# Side-chain edits at an antibody interface with a DUF1818 protein

The starting design was an antibody Fv of 226 residues, for which modelling found no dependable placement on its target, a DUF1818 domain-containing protein from Synechococcales.

Target sequence: MQAEGAGWRLAVDPSRDGYQALIGGEGWAIELSLEELASLSALCVRLQEQHLAIADQLMAEEVIEIALERGPWWLELSGDRERWGLRFVLSSPNGRGAEGMWQPPASGELCLALAKAGSF

Starting design: VH: QVQLVQSGAEVKKPGASVKVSCKAFGYTFTSFLMHWVRQAPGQGLEWVGWIEFKSGEANYAQKFQGRVTMTRDTSISTAYMELSRLRSDDTAVYYCARGNINDSHLAIWGQGTMVTVSS VL: DIQMTQSPSSVSASVGDRVTIACRASESVRFSLNWYQQRPGKAPQLLIYAIKFLKSGVPSRFSGSGSGTDFTLTINSLQPEDFATYYCQQDHRYPLTFGGGTKLEIK

Computed backbone of the complex, before any changes:
């Protein structure tokens, strides 16, 4: 499975040894295990749910930051009621680490792609 | 942007109670935790507790259990902290502060309310 | 409770200097380490959250680092407005706890 858009990409091949997934942005990509991908997807869902629950209460210019941890991930949603980005830190138990971000609209498009990938 | 404005300074005798208010201005979510933090003169910061604005559920530091009550009135976007059976070592500036939905890093602070307890 | 220990308790430095402030937690706080600046007579202000992320509007001369139990706040090219007391704070587990503070004096 492969999906991409401006400023984001996602590839999943469950048959690979080691790292079955790849996520990326403009000029960067990182490999993930399926477990790491699933945790990221769950965080994206939770952050979007929390943002949606309060979006109609935000003033037009009001910016909110919402962060969650799950497994090796720290993931932050930041933005206003309509446009928001994502920022992450990955800190795997084996010492592998990464940081990155997606600006809107790439952030939301990636989240949608992650949700679709979870139906494999 | 959200701004927190607190009630004015209070002078109390030992054994009395004090109720400090904290009004949120601007647009604010009711699902946030409102924290209370105090600072004795010349000393550091001490967490008193929080109230979840929407539900009214509160959580207090063990040191203050039985003496502190946190309430709120969502219709006027105001939180309250009441501290009873005051002692001289309760003399401090009391701050309200708000974090994000999940985090307790305190991004927005009130100006503080000086509470002086003197015999 | 998670005890937060800061060092030094005070430091004097000149404008333009680099200053580091240490914070140690009695157990791991994972990502949940924050830094505050408090100017005399004012409420604390959030500088850094989640170890290293600057709050919006905070100058880039401030940085945070560390992991687990040992954390550092660094101020590069110290400015006169940086005269203040600095606190670390964990929000990994209730009760929230703060370090004892570090008073920064500008020579």
């Amino acid at each position: 499975m492969q999906a991409e858009g401006a400023g984001w990409r996602l590839a999943v091949d469950p048959s690979r040894d080691g790292y079955q997934a790849l996520i990326g942005g403009e000029g960067w990509a990182i490999e993930l295990s399926l477990e790491e991908l699933a945790s990221l997807s769950a965080l994206c869902v939770r952050l979007q749910e929390q943002h949606l629950a309060i979006a109609d209460q935000l003033m037009a210019e009001e910016v909110i930051e919402i962060a969650l941890e799950r497994g090796p991930w720290w993931l932050e949603l930041s933005g206003d009621r309509e446009r928001w980005g994502l920022r992450f830190v990955l800190s795997s138990p084996n010492g592998r680490g990464a940081e990155g971000m997606w600006q809107p609209p790439a952030s939301g498009e990636l989240c949608l792609a992650l949700a679709k990938a979870g139906s494999f | 942007q959200v701004q927190l404005v607190q009630s004015g300074a209070e002078v109390k005798k030992p054994g009395a109670s004090v109720k400090v208010s904290c009004k949120a201005f601007g647009y604010t979510f009711t699902s946030f935790l409102m924290h209370w933090v105090r600072q004795a003169p010349g000393q550091g910061l001490e967490w008193v507790g929080w109230i979840e604005f929407k539900s009214g559920e509160a959580n207090y530091a063990q040191k203050f259990q039985g003496r502190v009550t946190m309430t709120r009135d969502t219709s006027i976007s105001t939180a309250y902290m009441e501290l009873s059976r005051l002692r001289s070592d309760d003399t401090a500036v009391y701050y309200c502060a708000r974090g994000n939905i999940n985090d307790s890093h305190l991004a927005i602070w009130g100006q503080g309310t000086m509470v002086t307890v003197s015999s | 409770d998670i005890q937060m220990t800061q060092s030094p308790s005070s430091v004097s430095a000149s404008v333009g200097d680099r200053v580091t402030i240490a914070c140690r937690a009695s157990e791991s706080v994972r990502f949940s380490l924050n830094w505050y600046q408090q100017r005399p007579g004012k409420a604390p202000q959030l500088l850094i959250y989640a170890i290293k992320f600057l709050k919006s509007g905070v100058p880039s001369r401030f940085s945070g680092s560390g992991s687990g139990t040992d954390f550092t706040l660094t101020i590069n090219s110290l400015q006169p407005e940086d005269f203040a007391t600095y606190y670390c704070q964990q929000d990994h587990r209730y009760p929230l706890t703060f370090g004892g503070g570090t008073k920064l004096e500008i020579k």

All structures and binding outcomes described here were computed, not measured. Residues are numbered sequentially along each chain, without an antibody numbering scheme, and "heavy" and "light" denote the binder's chains.

## 1. Heavy F29Y

The first candidate added a hydroxyl to heavy Phe29, in CDR-H1, which had no assignable contacts. F29Y appeared to impair predicted binding, and the starting design was kept. The placement remained uncertain, so contacts could not explain the result.

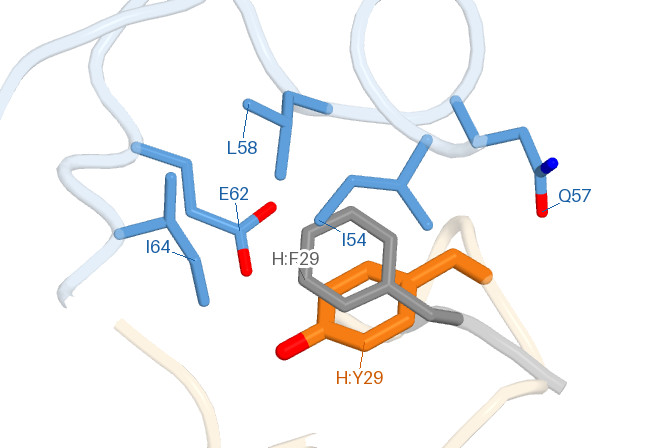
Heavy F29Y, with the old side chain in gray, the new one in orange, and target Ile54, Gln57, Leu58, Glu62 and Ile64 in blue. Dashes in these pictures mark polar contacts in a single prediction; only those that persist from model to model count as bonds in the text.

## 2. Heavy S31V

Heavy Ser31, in the same loop and likewise without known partners, became valine. The prediction was that with S31V the binder would bind better, and the edit was carried forward. The Fv now had a defined position, with Val31 grazing Ile54 on a target helix. A small nonpolar group probably suited this hydrophobic spot, although so light a contact may not be the whole explanation.

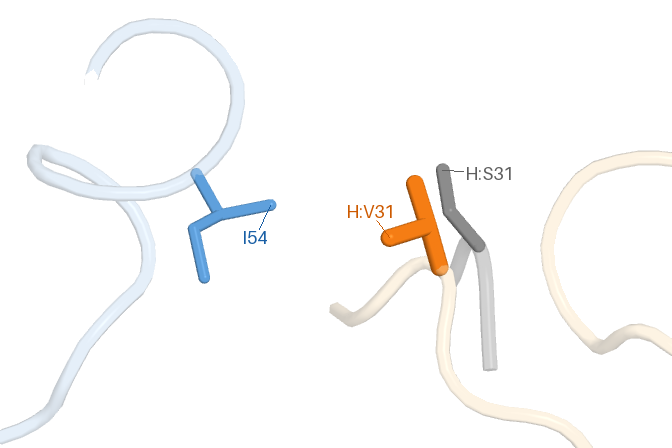
Heavy S31V beside target Ile54.

## 3. Light F31Q

Glutamine replaced light Phe31, a CDR-L1 residue that lay against target Glu69, Trp74 and Val89. Under F31Q, modelled binding was far worse than for the best design so far. The candidate could no longer be placed reliably, suggesting that a flexible amide could not cover these strand residues as the broad, flat ring had.

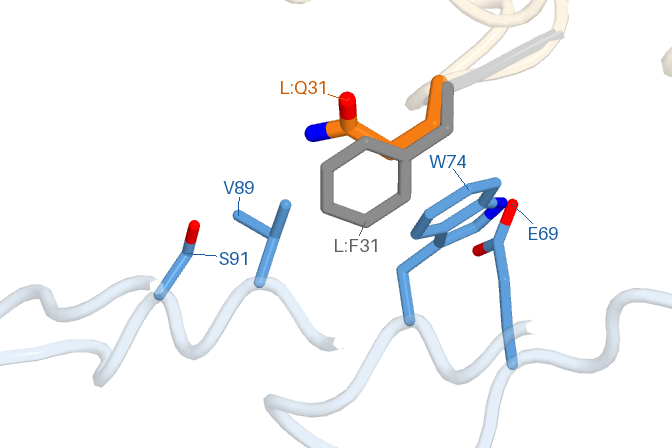
Light F31Q with target Glu69, Trp74, Val89 and Ser91.

## 4. Heavy F32P

Heavy Phe32, which rested on target Ile64, was changed to proline. The binder with F32P was expected to bind less avidly than the best design so far. No clear binding mode emerged. Proline removes the aromatic ring and restricts the backbone, and either change could have unsettled CDR-H1.

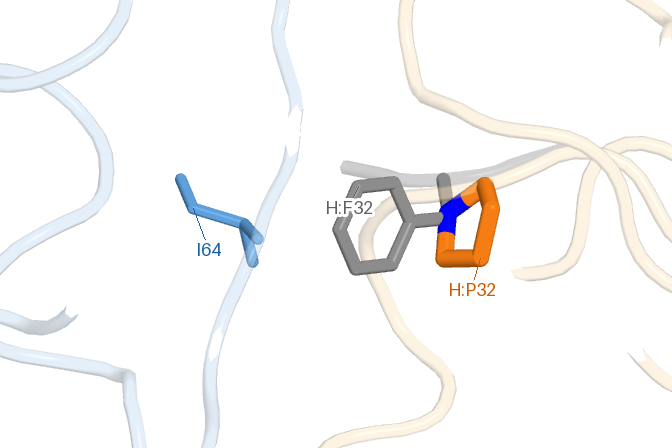
Heavy F32P beside target Ile64.

## 5. Light F31K

Light Phe31, still covering target Glu69, Trp74 and Val89, was next exchanged for lysine. In the F31K candidate, predicted recognition of the target was far poorer. The complex again lacked a reliable arrangement. Lysine might in principle have paired with target Glu69, but this result and that for glutamine implied that nonpolar packing mattered more here than charge.

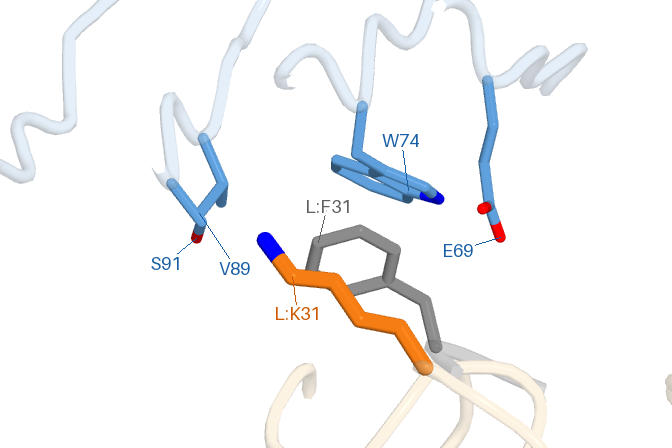
Light F31K with target Glu69, Trp74, Val89 and Ser91.

## 6. Heavy N100F

Heavy Asn100, in CDR-H3, formed a hydrogen bond to the backbone of target Glu65. Replacing it with phenylalanine worsened computed binding greatly. The Fv had no settled position afterwards. A bulky ring cannot supply that hydrogen bond, and it may also have crowded the target strand.

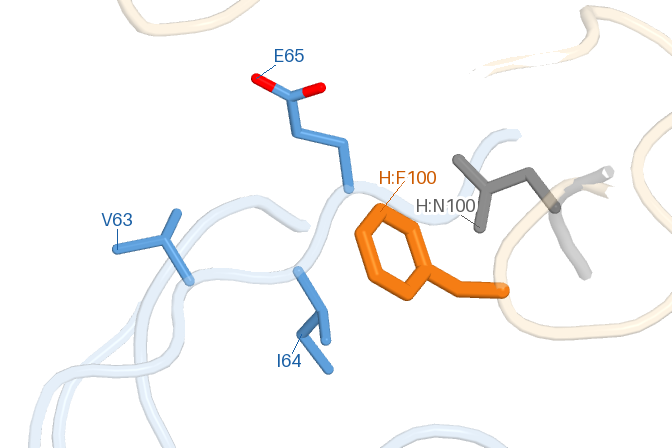
Heavy N100F with target Val63, Ile64 and Glu65.

## 7. Light H92R

Arginine replaced light His92, a CDR-L3 residue with no persistent target contact. H92R appeared to improve predicted binding greatly, and it joined heavy S31V in the best design so far.

Light Arg92 formed a salt bridge with target Glu69, plausibly because arginine reaches further than histidine and is more reliably charged. The heavy chain's contacts shifted too. Heavy Thr28 gained backbone and side-chain hydrogen bonds to target Glu62, while heavy Arg98 lost its salt bridge to that residue. Heavy Val31 settled against target Ile54 as heavy Ile101 left it. The benefit may therefore have included a wider reseating of the Fv.

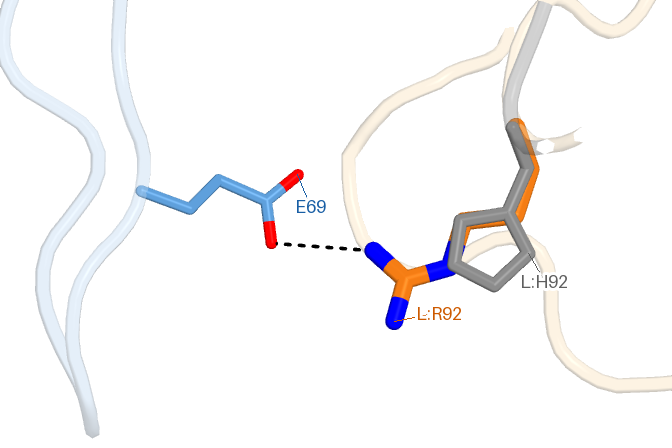
Light H92R beside target Glu69.

## 8. Heavy I101N

Heavy Ile101, in CDR-H3, leaned on target Ile66 and was changed to asparagine. With this edit, the binder was predicted to bind far worse. It could not be positioned with confidence. Since the two side chains are similar in size, the likely cause was the introduction of a polar amide into a hydrophobic contact.

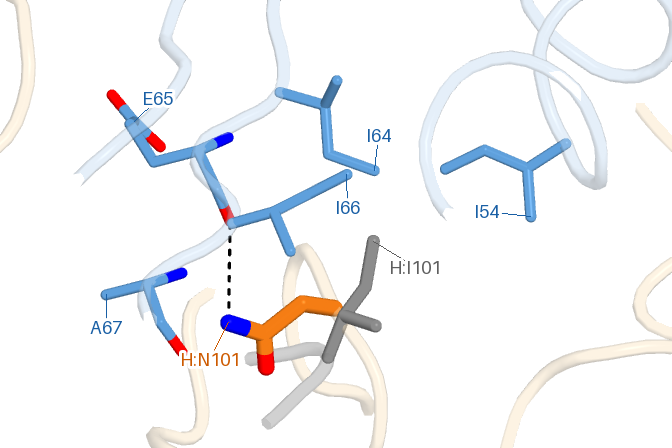
Heavy I101N with target Ile54, Ile64, Glu65, Ile66 and Ala67.

## 9. Light R93S

Light Arg93, which had no lasting partner on the target, was shortened to serine. Under R93S, computed binding was essentially unaffected, and the edit was not retained. Ser93 found no partner either, although light Phe31 lost contact with target Trp73. The contrast with neighbouring light Arg92 suggested that positive charge in this loop mattered where it could reach a carboxylate.

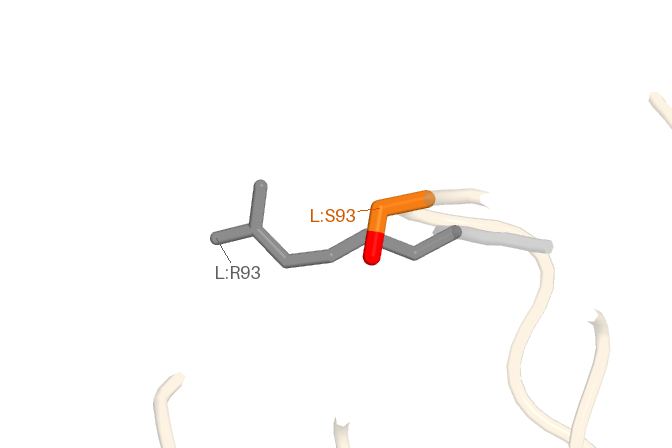
Light R93S, with no target residue near enough to be drawn.

## 10. Light S32V

Valine replaced light Ser32, which only brushed target Glu69. The binder with S32V was expected to bind less avidly than the best design so far. Val32 made the same marginal contact, and light Phe31 gained packing against target Pro72. These contacts did not explain the decline, though a hydroxyl may suit the vicinity of a carboxylate better than methyl groups do.

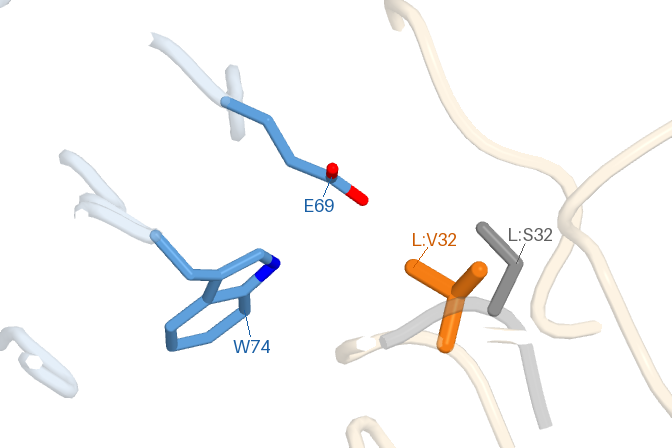
Light S32V with target Glu69 and Trp74.

## 11. Heavy I101L

Heavy Ile101, the partner of target Ile66, was exchanged for its isomer leucine. In the I101L candidate, modelled recognition was poorer. Leu101 still lay against Ile66, and the penalty was smaller than with asparagine. Hydrophobicity thus seemed to meet only part of the requirement, with the β-branched shape of isoleucine probably fitting better.

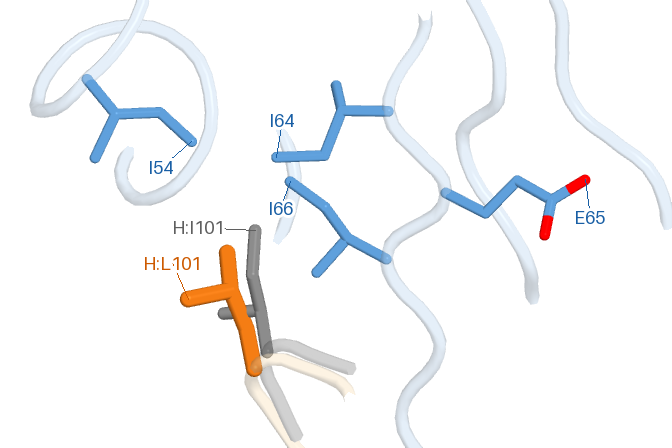
Heavy I101L with target Ile54, Ile64, Glu65 and Ile66.

## 12. Heavy N100R

The next edit put arginine in place of heavy Asn100, the residue bonded to the backbone of target Glu65. This substitution sharply worsened predicted binding. Arg100 packed against Glu65 and formed salt bridges with target Glu65 and Glu76, but the backbone hydrogen bond was gone. Together with N100F, this suggested that the site needed a compact side chain able to bond to the strand, a role that added charge pairing could not fill.

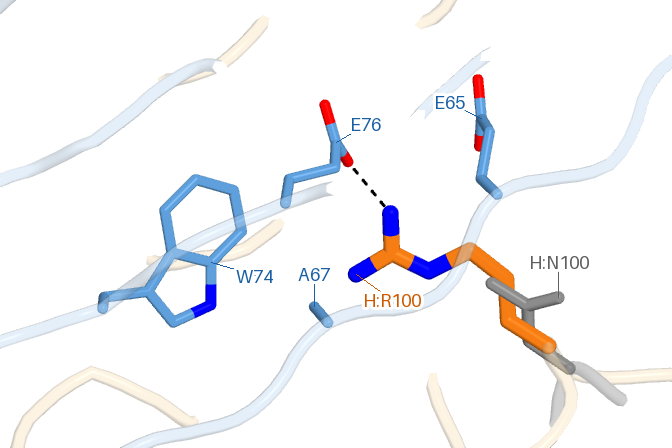
Heavy N100R with target Glu65, Ala67, Trp74 and Glu76.

## 13. Heavy G26V

Heavy Gly26, in glancing contact with Met59 on a target loop, became valine. G26V appeared to impair computed binding severely. Val26 packed against Met59, and heavy Ile101 reached target Gln50, but heavy Thr28 lost its hydrogen bonds to target Glu62 and the Gln57 backbone. The small size or backbone freedom of glycine probably allowed CDR-H1 to align those bonds.

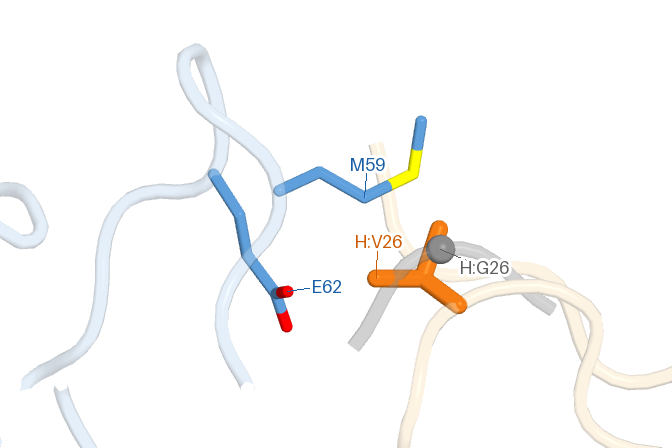
Heavy G26V with target Met59 and Glu62.

## 14. Heavy H105R

Arginine replaced heavy His105, a CDR-H3 residue that did not consistently engage the target. The prediction was that with H105R the binder would bind better, and the edit was carried forward. Arg105 formed salt bridges with target Glu65 and Glu76. Heavy Arg100 had reached the same glutamates, so the advantage of position 105 was probably that it left heavy Asn100 and its hydrogen bond in place.

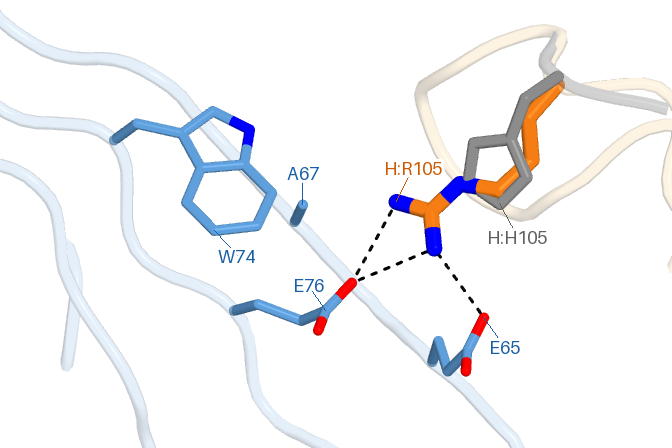
Heavy H105R with target Glu65, Ala67, Trp74 and Glu76.

## 15. Heavy T28V

Heavy Thr28 lay against target Gln57 and made hydrogen bonds to that residue's backbone and to target Glu62. It was changed to valine, which has a methyl in place of the hydroxyl. Under T28V, predicted binding was worse. Val28 kept the Gln57 packing but none of the hydrogen bonds, a loss that apparently outweighed new contacts from heavy Phe32 and Ile101 to target Ile64.

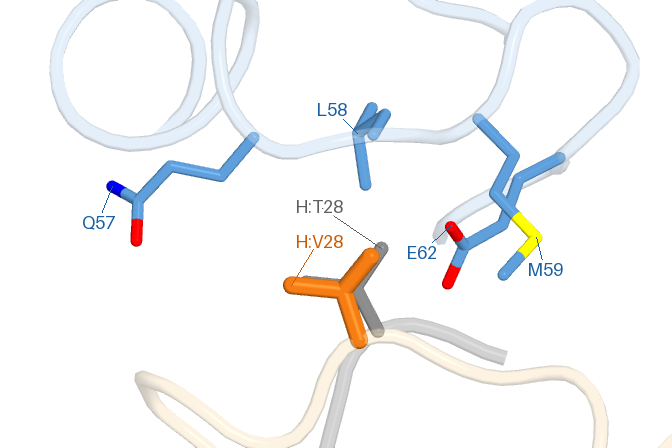
Heavy T28V with target Gln57, Leu58, Met59 and Glu62.

## The resulting design and the target's preferences

The best design overall combined heavy S31V+H105R with light H92R. It was predicted to bind far better than the starting design, through a confidently modelled interface.

Final design: VH: QVQLVQSGAEVKKPGASVKVSCKAFGYTFTVFLMHWVRQAPGQGLEWVGWIEFKSGEANYAQKFQGRVTMTRDTSISTAYMELSRLRSDDTAVYYCARGNINDSRLAIWGQGTMVTVSS VL: DIQMTQSPSSVSASVGDRVTIACRASESVRFSLNWYQQRPGKAPQLLIYAIKFLKSGVPSRFSGSGSGTDFTLTINSLQPEDFATYYCQQDRRYPLTFGGGTKLEIK

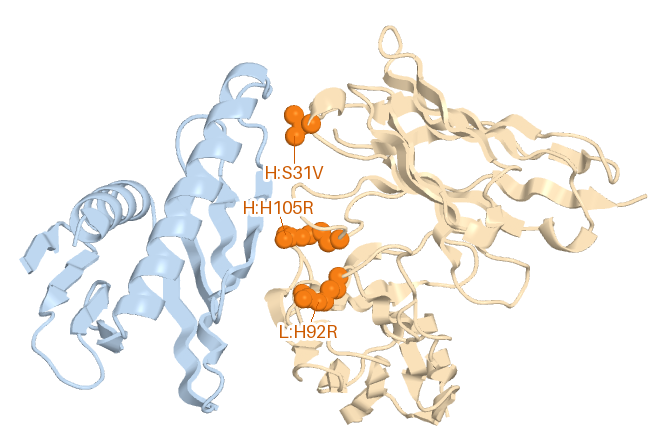
The whole final complex, with the target in pale blue, the binder in pale orange, and side chains that differ from the start as orange spheres.

The predictions favored arginines that reached the target's acidic strand residues from previously unengaged positions: light Arg92 at Glu69, and heavy Arg105 at Glu65 and Glu76. They also favored well-fitted nonpolar groups, with the ring of light Phe31 over target Trp74 and Val89, heavy Ile101 on target Ile66, and heavy Val31 on target Ile54. Compact polar side chains were preferred where the target offered its backbone, at heavy Thr28 and Asn100.

Several other contacts were modelled but never tested by an edit. Heavy Asn102 bonded to target Gln50 and the Ala67 backbone, and light Tyr49, Ala50 and Phe53 gathered around target Trp74. Light Arg30 and Lys52 paired with target Glu69 and Glu99, respectively.

The predictions disfavored polar replacements at light 31 or heavy 101, bulky residues at heavy 100, and valine at heavy 26, heavy 28 or light 32. Heavy F29Y, F32P and even I101L also fared worse. Above all, they favored adding contacts while preserving existing hydrogen bonds, since neither extra packing nor new salt bridges made up for losing them.